# Antibody Fv design against a DUF4926 domain-containing protein

Target sequence: MNLLQAYEVVDSIYLLILDSAGKKALVVDTTDNGSVALLFETYEEETKVLNIAYNDRWNAIEVTVGVE

Starting heavy chain (HC) and light chain (LC), each numbered sequentially: VH: EVQLVESGGGLVQPGGSLRLSCAASGFTLRYYIMSWVRQAPGKGLEWVATISPIGDKTYYLDSVKGRFTISRDSSKNTLYLQMNSLRAEDTAVYYCAPEFPGGFDYWGQGTLVTVSS VL: DIQMTQSPSSLSASVGDRVTITCKASQNIKKYLAWYQQKPGKAPKTLIYLASNLATGVPSRFSGSGSGTDFTLTISSLQPEDFATYFCLQTYSDPLTFGQGTKVEIK

All structures and binding effects described here were computed rather than measured.

## The contacts around Ser20 and Trp58

Round 1 tested LC N53W, and the takeaway was better predicted binding. Asn53, in CDR-L2, had only grazed target Ser20. The tryptophan lay against target Leu18, Asp19 and Ser20, and LC Lys31 gained a salt bridge to target Glu62. The broad indole plausibly covered surface that asparagine could not reach. This design became the baseline.

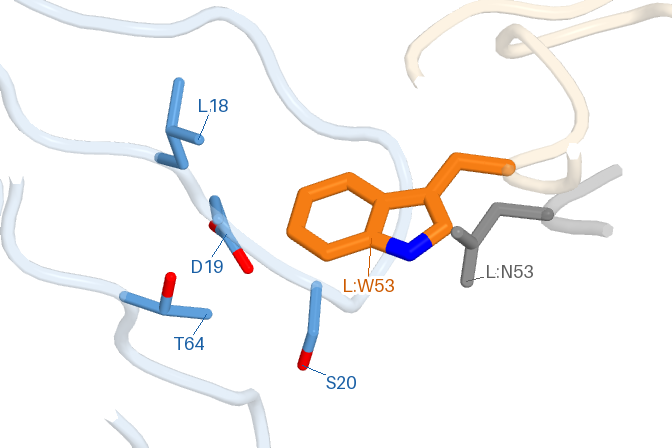
LC N53W beside target Leu18, Asp19, Ser20 and Thr64, with the old side chain gray, the new one orange and target residues blue. In every panel, a dashed line is a polar contact in that particular model; the description keeps to bonds found in a majority of the models.

Swapped into the baseline in round 2, HC I33L boosted predicted binding and was kept. This CDR-H1 position stayed on target Trp58 but traded target Val27 for Arg57, while HC Pro101 picked up Val27 and Trp58. The two side chains are isomers, so the gain likely came from shape.

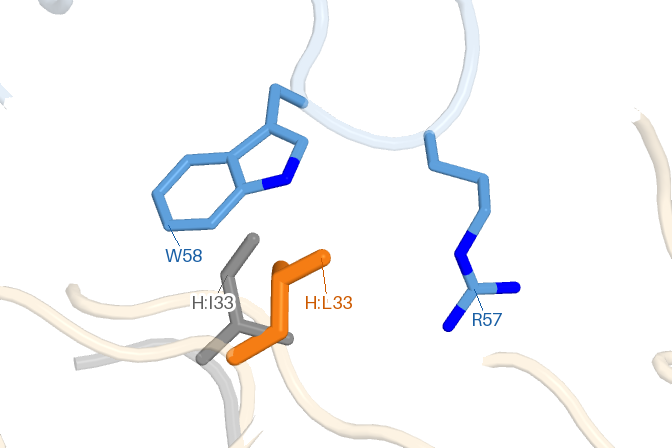
HC I33L near target Arg57 and Trp58, with the old binder laid onto the new pose.

## The light chain at Glu62 and Arg57

LC Y32N, in round 3, probably impaired binding, according to the prediction. Tyr32, in CDR-L1, had both rested against target Glu62 and hydrogen-bonded to it. Asparagine held no stable contact, apparently being too short to bring its polar group that far. Tyrosine stayed.

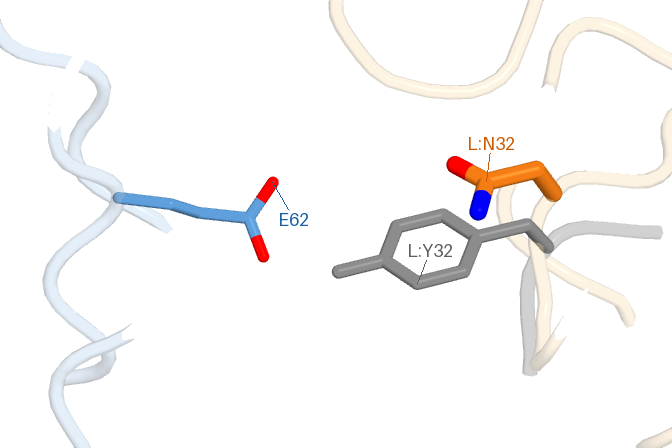
LC Y32N and target Glu62.

Following LC L96Y in round 4, the complex showed much weaker predicted binding. Leu96, in CDR-L3, had sat against target Arg57, and tyrosine kept that contact and added a hydrogen bond. However, HC Arg30 lost its backbone hydrogen bond to target Tyr14, and HC Pro101 left target Val27. The larger ring may have shifted the pose at a cost the new bond could not repay. It was dropped.

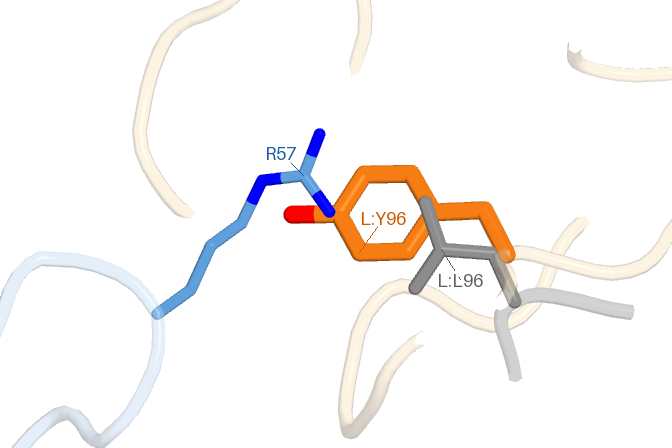
LC L96Y and target Arg57.

## The surface around Tyr14 and Val27

For HC P53L/K57R, in round 5, the prediction was improved binding, and both CDR-H2 substitutions were carried forward. Leu53 touched target Tyr14 and Trp58, as proline had, and HC Arg57 touched target Asn59, as lysine had. Hydrogen bonds to target Tyr14 and Arg57 disappeared elsewhere. The contacts did not explain the gain, and neither substitution could be credited alone.

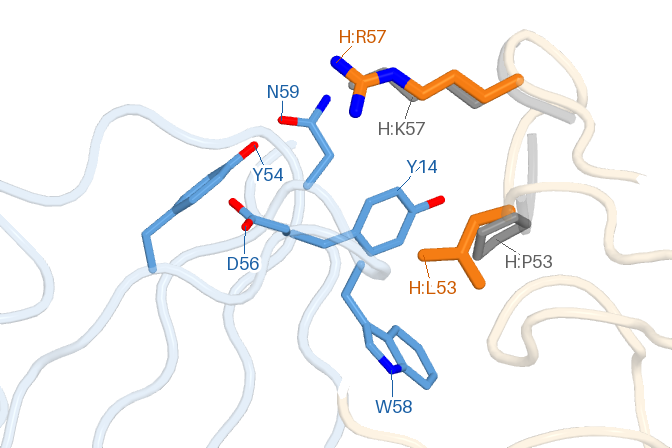
HC P53L/K57R among target Tyr14, Tyr54, Asp56, Trp58 and Asn59.

Introduced together in round 6, HC Y31K/LC L50I weakened modelled binding. HC Tyr31 had leaned on target Val27, which lysine merely brushed. LC Leu50, in CDR-L2, had met target Leu18, whereas isoleucine found no lasting partner. Salt bridges to target Asp32 and Glu62 also went. Either loss of hydrophobic contact could have mattered, and the pair was discarded.

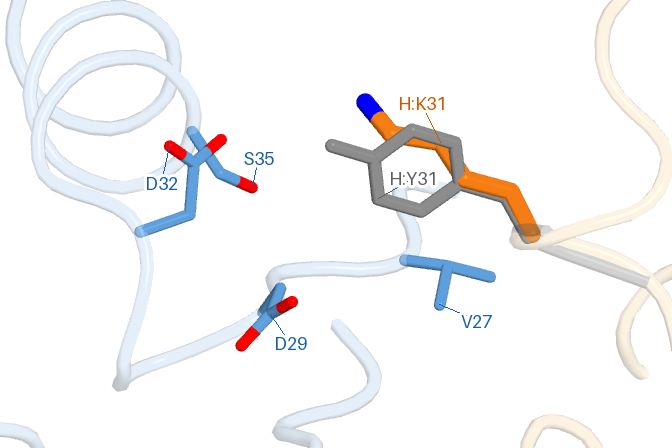
HC Y31K near target Val27, Asp29, Asp32 and Ser35.

HC L53D, in round 7, was also predicted to impair binding and was not kept. Aspartate hydrogen-bonded to target Tyr14 but lost leucine's contact with target Trp58, and HC Arg30 lost its salt bridge to target Asp32. Placing a carboxylate beside these aromatic rings may have cost more in desolvation than the hydrogen bond returned.

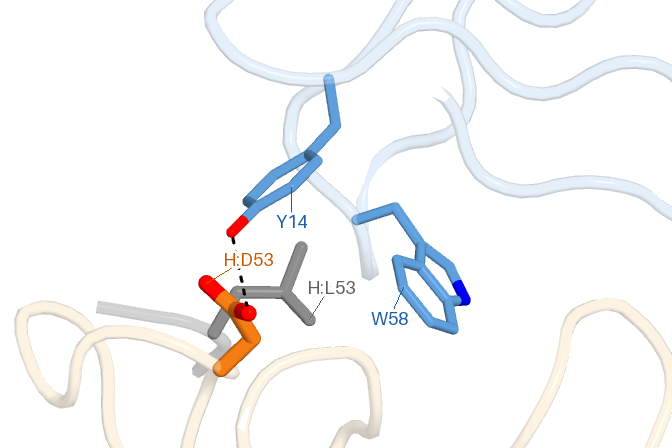
HC L53D beside target Tyr14 and Trp58.

After HC L33I restored the original residue in round 8, computed binding declined. Isoleucine touched target Arg57 and Trp58 just as leucine had, but HC Tyr31 and Phe100 both came away from target Val27. As in round 2, leucine was preferred, perhaps because branching farther from the backbone let its neighbors settle better. It remained in the baseline.

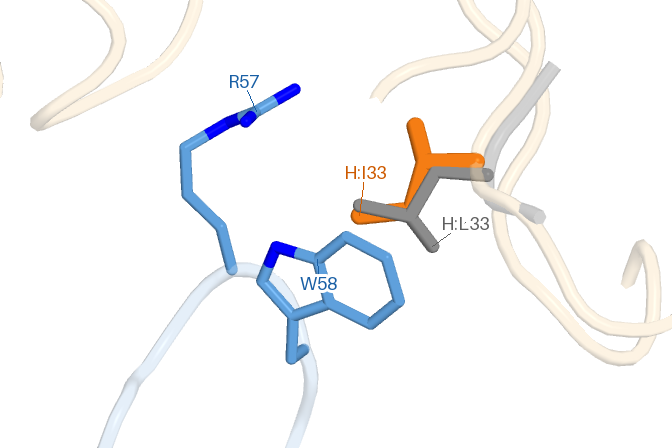
HC L33I beside target Arg57 and Trp58.

Round 9 combined HC Y31F/F100Y/LC D94E, and the takeaway was stronger predicted binding. HC Phe31 preserved the contact with target Val27. In CDR-H3, Tyr100 kept phenylalanine's contacts with target Ala25 and Val27, added Leu26, and hydrogen-bonded to the Val27 backbone, a natural use for a hydroxyl beside a strand. In CDR-L3, the longer Glu94 retained the salt bridge to target Arg57 and also lay along that residue. All three entered the baseline, with their separate contributions unresolved.

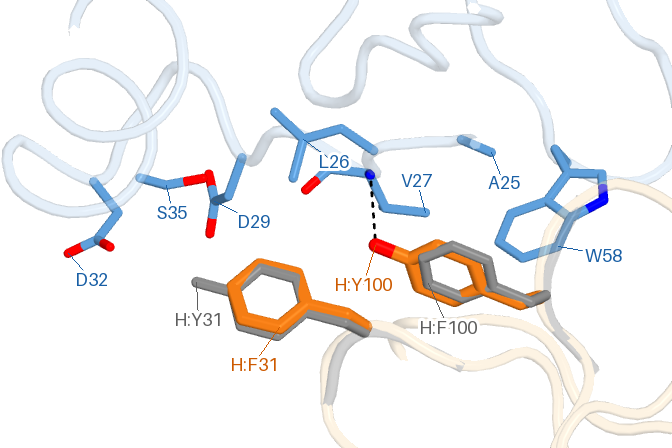
HC F100Y and Y31F with target Ala25, Leu26, Val27, Asp29, Asp32, Ser35 and Trp58.

## The Leu18 to Lys24 stretch and Tyr14

Swapped into the baseline in round 10, HC I54L/LC W53N/Y92H reduced predicted binding. HC Leu54 made firmer contact with target Tyr14 than isoleucine had, and LC position 92 only skimmed target Arg57 with either residue. LC Trp53 had by then spanned target Leu18, Asp19, Ser20, Lys23 and Lys24. Asparagine held only Lys23, hydrogen-bonding to its backbone. That shrinkage was a likely cause, though this round did not isolate it. None of the substitutions was retained.

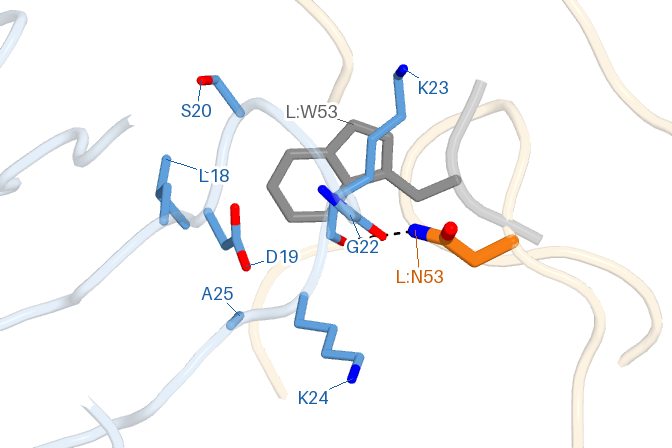
LC W53N near target Leu18, Asp19, Ser20, Gly22, Lys23, Lys24 and Ala25.

HC L53A, in round 11, probably made little difference to binding as modelled, so leucine stayed. Alanine kept target Tyr14 and gave up Trp58, while HC Arg30 regained its backbone hydrogen bond to Tyr14. This suggested that bulk was optional here, and that aspartate's trouble had been its charge more than its size.

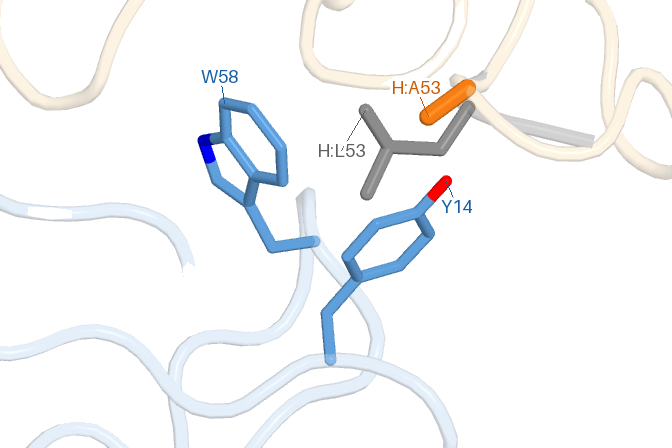
HC L53A beside target Tyr14 and Trp58.

Following LC W53N alone in round 12, the complex showed poorer predicted binding. The tryptophan's broad footprint gave way to glancing contacts with target Gly22 and Lys23, and LC Lys31 lost its salt bridge to target Glu62. New polar contacts with target Asn55 and Asp56 did not appear to compensate. This substitution was thus enough to cause a decline by itself, and it was set aside.

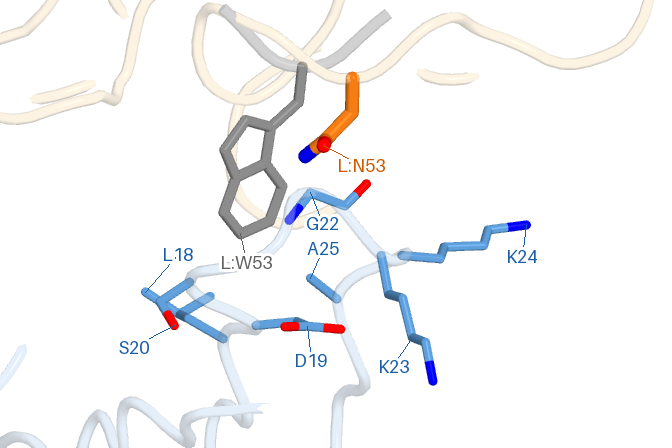
LC W53N with target Leu18, Asp19, Ser20, Gly22, Lys23, Lys24 and Ala25.

For LC W53F, in round 13, the prediction was again weaker binding. Phenylalanine rested only on target Gly22, and the same salt bridge to Glu62 disappeared. An aromatic ring alone seemed insufficient, pointing to the size and shape of the indole. Tryptophan remained.

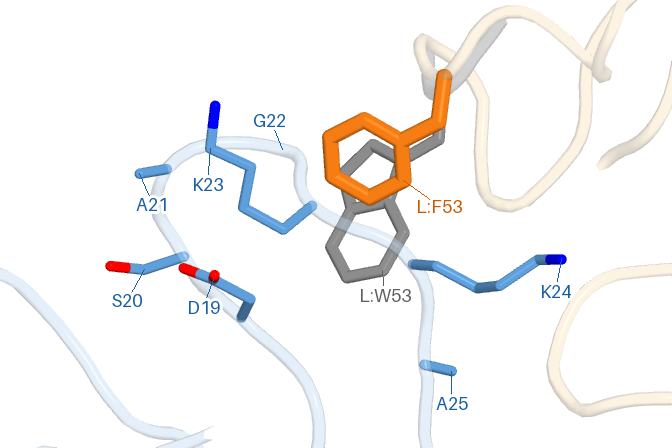
LC W53F near the target stretch from Asp19 to Ala25.

## The margins of CDR-H1 and CDR-L3

Placed in the baseline in round 14, HC L29F raised predicted binding and was adopted. Neither side chain held a stable target contact, but HC Phe31 gained target Asp29, and LC Tyr32 again rested on target Glu62. Position 29 usually points into the antibody, so phenylalanine may have adjusted how CDR-H1 was supported. Any such effect was indirect.

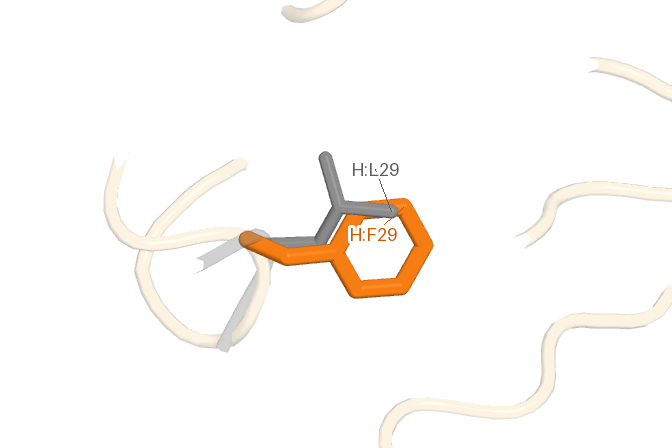
HC L29F, with no target residue close enough to be drawn.

LC S93Q, in round 15, was predicted to leave binding about the same. Serine and glutamine both only grazed target Arg57, so the extra length apparently found no use. Serine stayed.

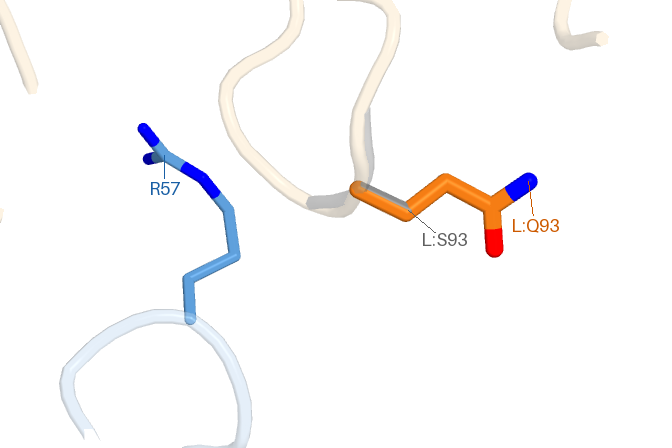
LC S93Q and target Arg57.

## The complete interface

The best design was the baseline from round 14, carrying HC L29F/Y31F/I33L/P53L/K57R/F100Y and LC N53W/D94E. Its predicted binding was far better than that of the starting design, and its interface was modelled with confidence.

Final sequences: VH: EVQLVESGGGLVQPGGSLRLSCAASGFTFRFYLMSWVRQAPGKGLEWVATISLIGDRTYYLDSVKGRFTISRDSSKNTLYLQMNSLRAEDTAVYYCAPEYPGGFDYWGQGTLVTVSS VL: DIQMTQSPSSLSASVGDRVTITCKASQNIKKYLAWYQQKPGKAPKTLIYLASWLATGVPSRFSGSGSGTDFTLTISSLQPEDFATYFCLQTYSEPLTFGQGTKVEIK

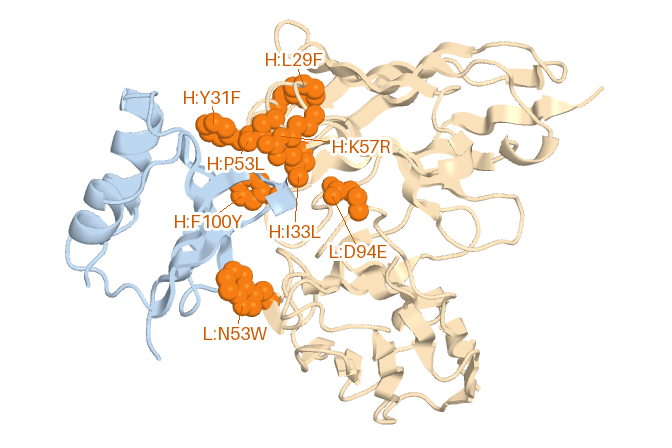
The final complex, with the target pale blue, the binder pale orange and side chains that differ from the start as orange spheres.

The predictions favored broad, mostly hydrophobic coverage of the target's strands. The clearest preference was tryptophan at LC 53, across target Leu18 to Lys24. The best design also placed LC Leu50 on target Leu18, and HC Phe31, Tyr100 and Pro101 around target Val27, with the tyrosine bonding to its backbone. Leucine was favored over isoleucine at HC 33, against target Trp58. HC 53, beside target Tyr14, accepted leucine or alanine, and phenylalanine at HC 29 helped without direct contact.

Complementary charges accompanied this packing. HC Glu99 and LC Glu94 paired with target Arg57, HC Arg30 with target Asp29 and Asp32, and LC Lys31 with target Glu62, where LC Tyr32 supplied a hydrogen bond.

The predictions argued against smaller residues at LC 53, asparagine at LC 32, aspartate at HC 53 and, most strongly, tyrosine in place of LC Leu96. For those last two, a new hydrogen bond did not make up for contacts lost elsewhere.